Shaping a minibinder against a Chloroflexota sulfotransferase domain

A phenylalanine sits on one of the target's helices, with leucine, methionine and glutamine side chains of the starting binder gathered against it. The target is a sulfotransferase domain-containing protein from Chloroflexota, and the binder is a 70-residue, three-helix miniprotein. Every structure and outcome here comes from prediction, and none from measurement at the bench.

Target sequence: MSLKSSLRSILYQSEKGMQRFRFPSQPSDLPTLLGISFPKSGTHLLDQILLGFANVAPYAERLHSFYAEYDGESGAKRTPEQALRWLDSLRPRDVASAHLFARPETVSRVASPNFIPYFIFRDPRDVVVSHVFYVTDMEARHVHHAYYQSLPDFNSRLKVSILGRPDMDVEFPNIADRFAPYMGWLDQPEVLTIHFEDLIQDRAQALNRILDHFLVRVPPQTSRQLILDFLESSINPTRSPTFRSGKTGEWKKYFTDEHKKIFKEVAGDLLIRLGYEPNNDW

Starting binder sequence: MRLSEKQREALKQYKLRLRIRDALQLIELIENSTSKEEIKMYTNMLIYVLLRIGPDNGEGQDFFDWVYDN

Modelled complex:
């Protein structure tokens, strides 16, 4: 065990012990706070909010870990067994974050009493716009960077981000297929769904919903307003690039009528199911 | 629902008072304990509490950033 790994373990165990010491009338078996996010949809914002509960309940003051379905170094797709092992590694009073697919066995584990789960996602139209900027301007090592640079303009790049690339050796699904493995979270009443846009545009209501979901499982030991103030104070825009911009609805600046048509053909009722549009007349 | 600067400062002071209370209680427990295992446990918790005072006030993040980076 390396020096950093040993220090990390000692600090994390001391932290959890101190939190029990500070909140002695709370149960030691409170469930794991789990923040599930669609990528680039406010992961850090949700993480910060959930960590804010450590001010009022015996939760850890740092994330236990973060899980993603693709390995960050190799890009290799992780197995369902790896996702289950990660979930099984989480303990009472941990706070954890993931880009986690809603596979049936994963849903069964997350929907259990062991977790207080949240799922944040963003308007898929904003997701594809952000994806173009990420691939072309932010991550030069992205597997698709060279291809995007070869395209004549932003409009051509946006079409690719919507449609994917079925002709690639590397998997690059269309926007609907990118959302598909997450859609099962919407069907679980145990999982609170959160629009990223609500945290930007209607934060007080969104934080109240986050708090109500928490309070079902964790009885309050202080005033509701103090808890809400701690959740708000935990948000740090300088550590969240997506939130730092504070923008929603940017797709309206970039989508042409052709992008709208292509998106509707590919995505079907996706925006309706996610609650962004009442119908496809947008 | 945005917090004012005065409200944010009040929350920082509240958190600081809790850290000081925790530290003082842990010191008392260490002083009165006859168990080597308890003394070790309370000392580790005290060290954590003291290390958190800086970062809670926006200072001294470098150590925690280094420990938890990667």
């Amino acid at each position: 065990m390396s020096l950093k790994s040993s220090l990390r373990s000692i600090l994390y165990q001391s932290e959890k012990g101190m939190q029990r010491f500070r909140f002695p009338s709370q149960p030691s078996d409170l469930p794991t706070l789990l923040g599930i996010s669609f990528p680039k949809s406010g992961t850090h914002l949700l993480d910060q909010i959930l960590l804010g509960f450590a001010n009022v309940a015996p939760y850890a003051e740092r994330l236990h870990s973060f899980y993603a379905e693709y390995d960050g170094e190799s890009g290799a797709k992780r197995t369902p067994e790896q996702a289950l092992r990660w979930l099984d590694s989480l303990r009472p009073r941990d706070v954890a974050s993931a880009h986690l697919f809603a596979r049936p066995e994963t849903v069964s584990r997350v929907a259990s009493p062991n977790f207080i789960p949240y799922f944040i996602f963003r308007d898929p139209r904003d997701v594809v716009v952000s994806h173009v900027f990420y691939v072309t301007d932010m991550e030069a090592r992205h597997v698709h960077h060279a291809y995007y640079q070869s395209l004549p303009d932003f409009n051509s790049r946006l079409k690719v981000s919507i449609l994917g690339r079925p002709d690639m050796d590397v998997e690059f699904p269309n926007i609907a297929d990118r959302f598909a493995p997450y859609m099962g979270w919407l069907d679980q009443p145990e999982v609170l769904t959160i629009h990223f846009e609500d945290l930007i545009q209607d934060r007080a209501q969104a934080l109240n919903r986050i708090l109500d979901h928490f309070l079902v499982r964790v009885p309050p030991q202080t005033s509701r307003q103090l808890i809400l103030d701690f959740l708000e104070s935990s948000i740090n825009p300088t550590r969240s690039p997506t939130f730092r911009s504070g923008k929603t609805g940017e797709w309206k600046k970039y989508f042409t009528d052709e992008h709208k048509k292509i998106f509707k053909e590919v995505a079907g009722d996706l925006l309706i199911r996610l609650g962004y549009e009442p119908n496809n007349d947008w | 629902m945005r917090l004012s600067e005065k409200q944010r400062e009040a929350l920082k002071q509240y958190k600081l008072r809790l850290r000081i209370r925790d530290a003082l209680q842990l010191i008392e427990l260490i002083e009165n304990s006859t168990s080597k295992e308890e003394i070790k446990m309370y000392t580790n918790m005290l060290i954590y509490v003291l290390l958190r005072i800086g970062p809670d006030n926006g200072e001294g993040q470098d150590f925690f950033d280094w420990v938890y980076d990667n």

That phenylalanine is the target's F21. The binder's first two helices meet it and nearby M18, the start of the binder's chain reaches target D229 and F230, and its third helix lies along target K4 to L11. Each candidate is made from, and compared with, the best design so far, called the incumbent. Mutations always refer to the binder.

What does R21→Q/Y48→K/Y68→E do to the starting design? It is predicted to weaken binding greatly. Binder Y48, on the second helix, lies against target E15 and M18 and hydrogen-bonds to E61, while Y68, on the third, rests on target R8 and R62. The new charges look complementary, and changing R21 on the first helix removes a positive charge near target R22, yet no reliable pose emerges. The loss of both aromatic rings may outweigh those attractions.

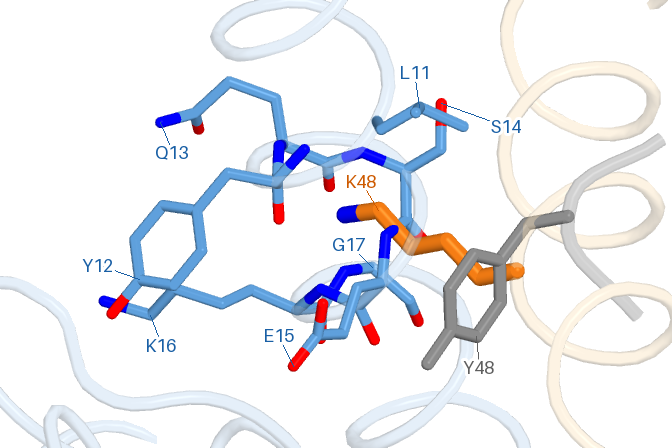
Y48→K laid onto the earlier pose near target S14 and E15, with the old side chain gray, the new one orange and target residues blue. Dashes in these pictures mark polar contacts in a single prediction; some don't hold up in repeat predictions, and the text doesn't count them.

How does M45→S/D65→Y fare? The calculation strongly disfavors it. Binder M45, on the second helix, covers target G17, M18 and F21, and D65, on the third, forms a salt bridge with target R239. Serine is too short to cover the same surface and tyrosine lacks the charge. With no dependable placement of the binder, either could be responsible.

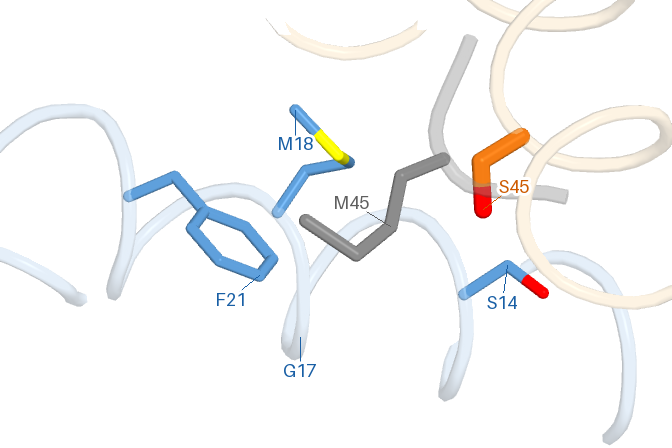
M45→S beside target G17, M18 and F21.

What about R21→Y/N44→T/D69→N? The result is a large predicted loss. Binder R21 sits near the like charge of target R22, N44 on the second helix only grazes target S14, and D69 in the tail makes a backbone hydrogen bond with target K4. None looks hard to replace, so these contacts do not explain why the model cannot settle on a pose.

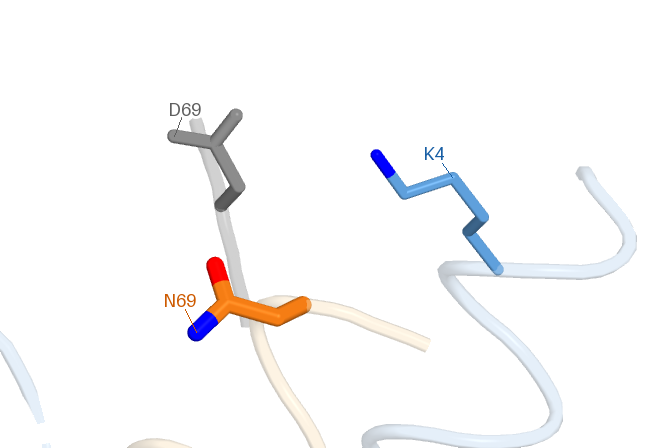
D69→N laid onto the earlier pose beside target K4.

Where does L3→K/L11→M/L51→W lead? It is predicted to be very damaging, and the binder's position becomes uncertain. Binder L3, in the opening loop, lies on target D229, E232 and S233, and binder L11, on the first helix, meets D229 and F230. L51, on the second helix, just brushes the target's L11. Reshaping the leucine contacts could cost their fit, or the bulky tryptophan could crowd its surroundings.

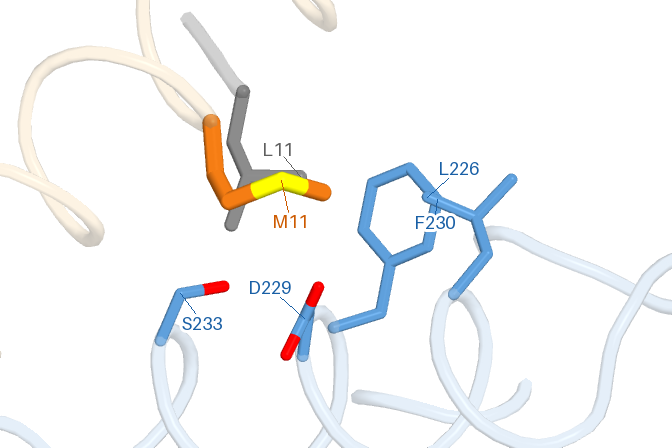
L11→M beside target L226, D229, F230 and S233.

What follows from R8→S/D22→Y, both on the first helix? Predicted binding diminishes sharply. Binder R8 pairs with target E232, and D22 pairs with target R22 while touching M18. Neither replacement can form a salt bridge, which may be why no convincing complex appears.

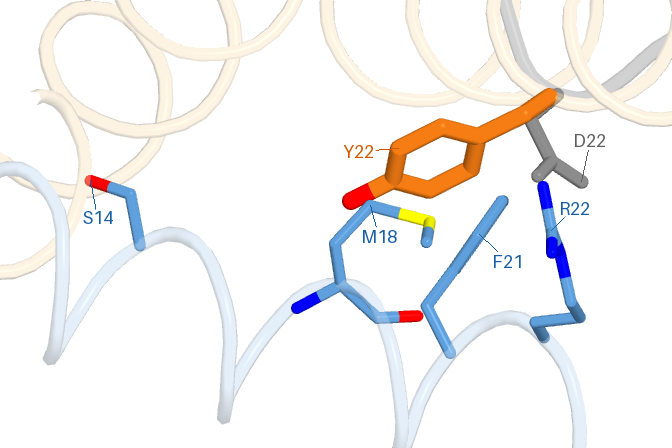
D22→Y laid onto the earlier pose near target M18, F21 and R22.

How is Y14→E/L18→R/Y68→F received? It is heavily disfavored by the calculation, with no trustworthy pose. On the first helix, binder Y14 leans on target F230, and L18 is barely in reach of target R22. Glutamate gives up an aromatic contact, and arginine brings like charges together. Both are plausible costs, although Y68 also loses its hydroxyl near target R8 and R62.

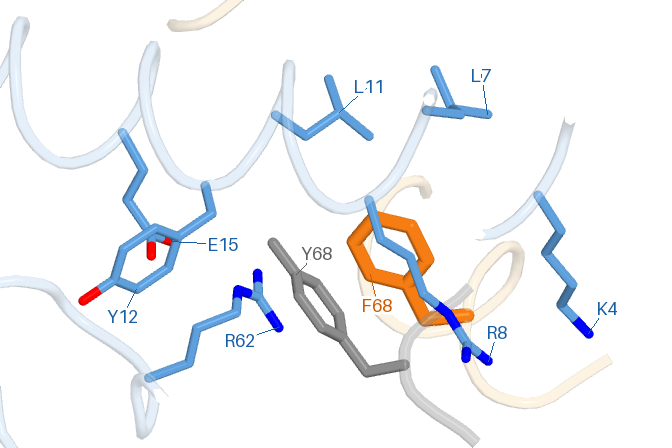
Y68→F among target R8, L11 and R62.

And L18→Q/N44→F? This pair is predicted to weaken binding considerably. A pose does form, in which binder Q18 rests against target R22 and F44 reaches target I10, where the old side chains hardly touched the target. Binder R52 gains salt bridges to target E15 and E61, and K15 a hydrogen bond to target N55. However, binder W66 lets go of target K4, and D65 of target R239. The third helix may lose more than the rest gains.

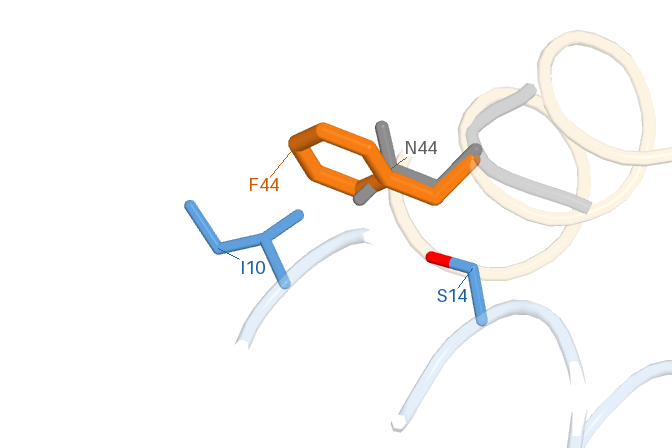
N44→F beside target I10 and S14.

What comes of L26→K/D69→A? A steep predicted loss follows, and the binder cannot be placed with confidence. Binder L26, on the first helix, presses on target F21, a nonpolar contact that a charged lysine probably suits less well. Alanine could in principle keep the backbone bond from position 69 to target K4, but the two effects are not separated.

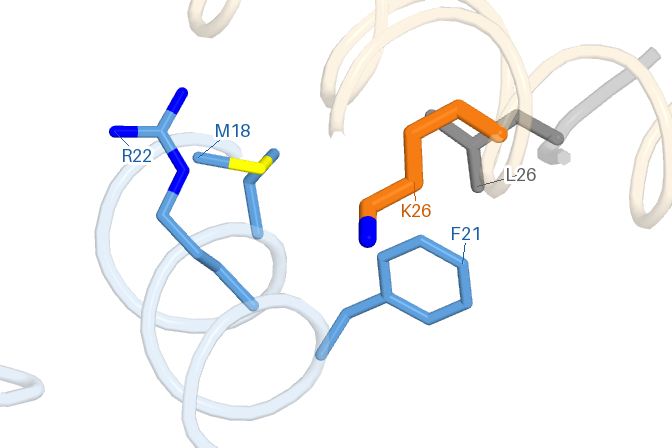
L26→K laid onto the earlier pose near target M18, F21 and R22.

What is the effect of L11→R/D65→N? It is predicted to be severely damaging. Arginine might pair with target D229, but it replaces a compact leucine against the ring of target F230, while asparagine removes the charge facing target R239. No credible pose remains to show which matters more.

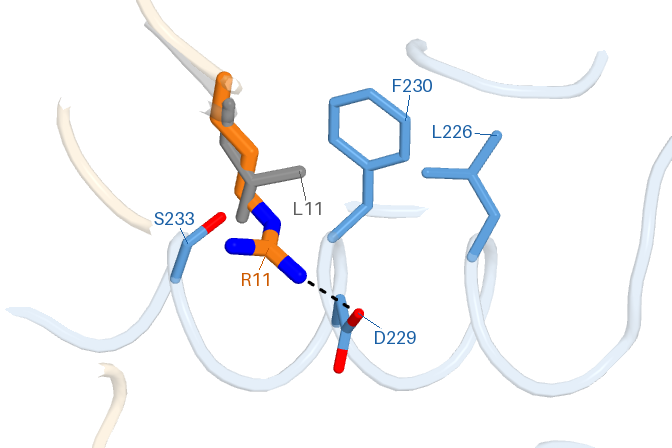
L11→R beside target D229 and F230.

What happens with D69→N/N70→D at the binder's tail? The pair is predicted to strengthen binding, and it becomes the incumbent. Binder N69 keeps the backbone hydrogen bond to target K4. Where N70 only skimmed target K4 and R8, D70 forms a salt bridge with that arginine, and binder Y48 adds contact with target S14. Moving the negative charge one position along seems to bring it to a partner. D69→N also appeared in an earlier, disfavored candidate, so its company evidently matters.

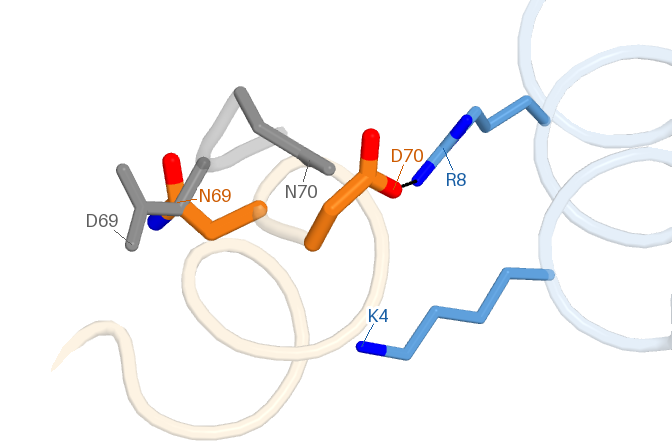
D69→N/N70→D beside target K4 and R8.

With that tail in place, what does L18→Q/R52→K/E59→L do? It brings a predicted gain, and all three mutations are carried forward. Binder Q18 lies against target R22 and hydrogen-bonds to it, as leucine's side chain cannot. K52, on the second helix, remains marginal to target E61, and position 59, on the third, has no steady target contact before or after. Binder L26 gains contact with target M18, while V49 loses it and V67 stops packing against target R8. The new hydrogen bond is a tempting explanation, but L18→Q was disfavored alongside N44→F and is never tested alone.

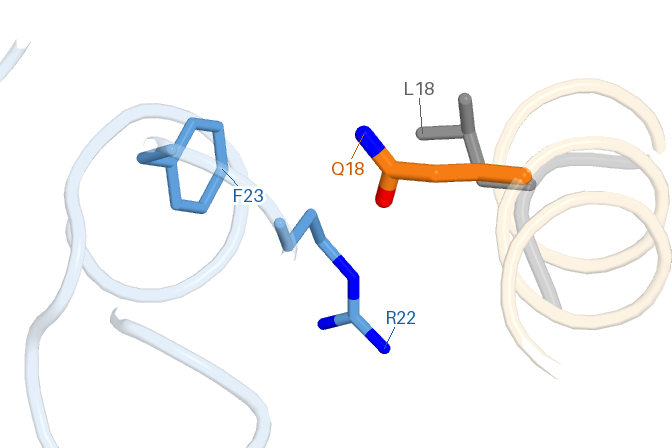
L18→Q beside target R22 and F23.

How does Y48→E/Y68→F/D70→E compare? It is predicted to diminish binding greatly, and the binder adopts a different pose. Binder Y48 covers target S14, E15 and M18 and bonds to E61, whereas E48 holds no steady contact, perhaps repelled by those glutamates. F68 still meets target R8, L11 and R62, trading H64 for Y12. E70 keeps its charge but loses the salt bridge to target R8.

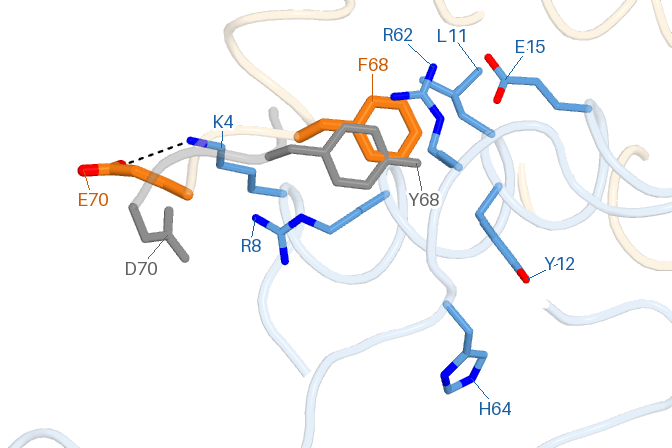
Y68→F/D70→E near target K4, R8, L11 and R62.

What about R8→I/L11→G on the first helix? The calculation disfavors it by a wide margin. By now binder R8 only brushes target E232 and S233, but binder L11 still sits on D229 and F230. Neither replacement keeps a steady contact, and binder Y14 loses target L226. Glycine is the likelier culprit, since it removes the packing side chain and tends to loosen helices.

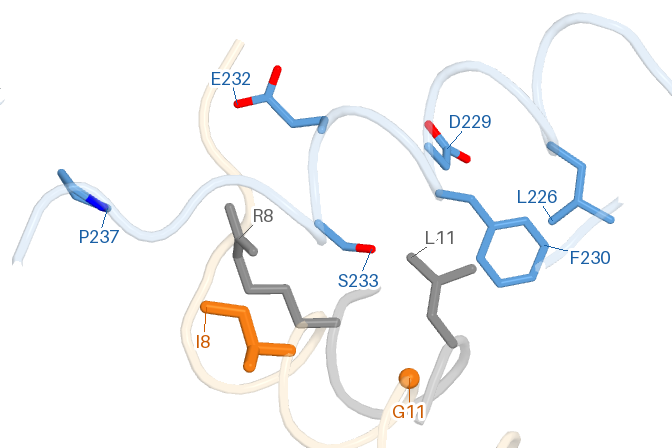
R8→I/L11→G near target D229, F230, E232 and S233.

Where does L26→I/L29→K/Y68→L leave the design? It leaves a large predicted loss. On the first helix, I26 still touches target M18 and F21, and K29 still touches F21, though with a charge that may suit the ring poorly. The visible change is at position 68, where tyrosine spans target R8, L11, R62 and H64 but leucine retains only R62. Binder F63 also loses target L11, suggesting a less secure third helix.

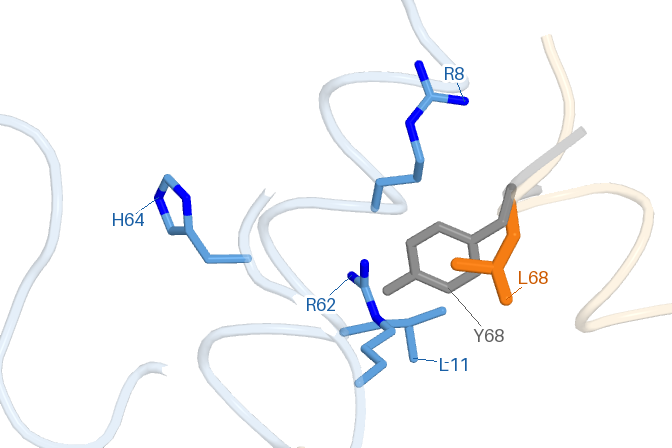
Y68→L near target R8, L11, R62 and H64.

And what of L3→Q/Y14→V/K15→N? It is predicted to be tolerated, with essentially no change, so the incumbent stays. Binder Q3 gives up leucine's contact with target D229, E232 and S233, and V14 merely grazes F230, where tyrosine covered both it and L226. On the same helix, N15 keeps lysine's contact with F230 and hydrogen-bonds to target R22 and N55. Binder Q7 bonds to target D229, while D22 loses its salt bridge to target R22. New polar contacts may offset the losses.

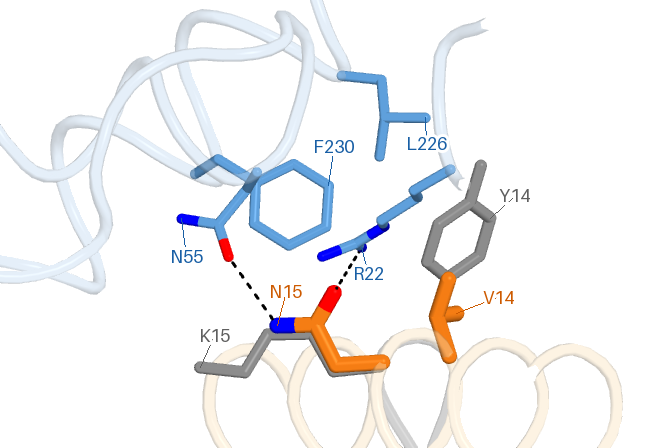
Y14→V/K15→N near target R22, N55, L226 and F230.

The best design overall carries L18→Q/R52→K/E59→L/D69→N/N70→D. The calculation favors it greatly over the start and models its interface with confidence.

Final binder sequence: MRLSEKQREALKQYKLRQRIRDALQLIELIENSTSKEEIKMYTNMLIYVLLKIGPDNGLGQDFFDWVYND

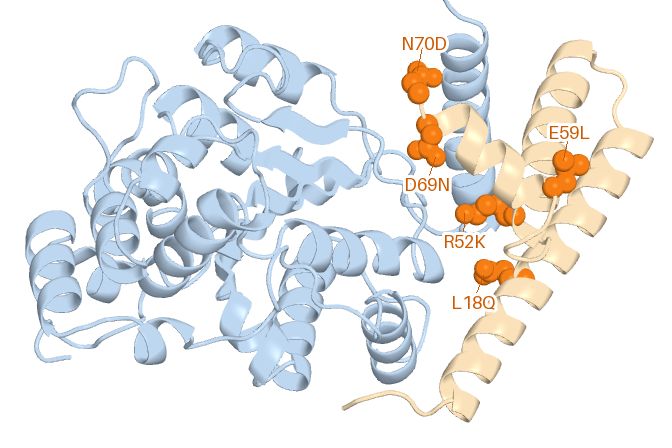
The final complex, with the target pale blue, the binder pale orange and the side chains that differ from the start as orange spheres.

What, then, does this target want? Since mutations always come in groups, the preferences are inferred. The predictions favor nonpolar cover for target M18 and F21 from binder L26, L29 and M45, and leucine at binder position 11 against target F230. They favor tyrosine at binder 48, which both packs and bonds to target E61, and at binder 68, beside target R8 and R62. Binder F63, F64, W66 and V67, never varied, supply nonpolar cover along target L7 and L11.

Around these, the predictions favor well-placed polar partners: binder Q18 and D22 for target R22, R19 for target E61, and D70 for target R8, with the backbone at 69 bonded to target K4. Binder positions 3, 14 and 15 allow some exchange, at least together. The predictions count against candidates that shrink the main packing side chains or swap them for charged ones, even where an opposite charge waits nearby.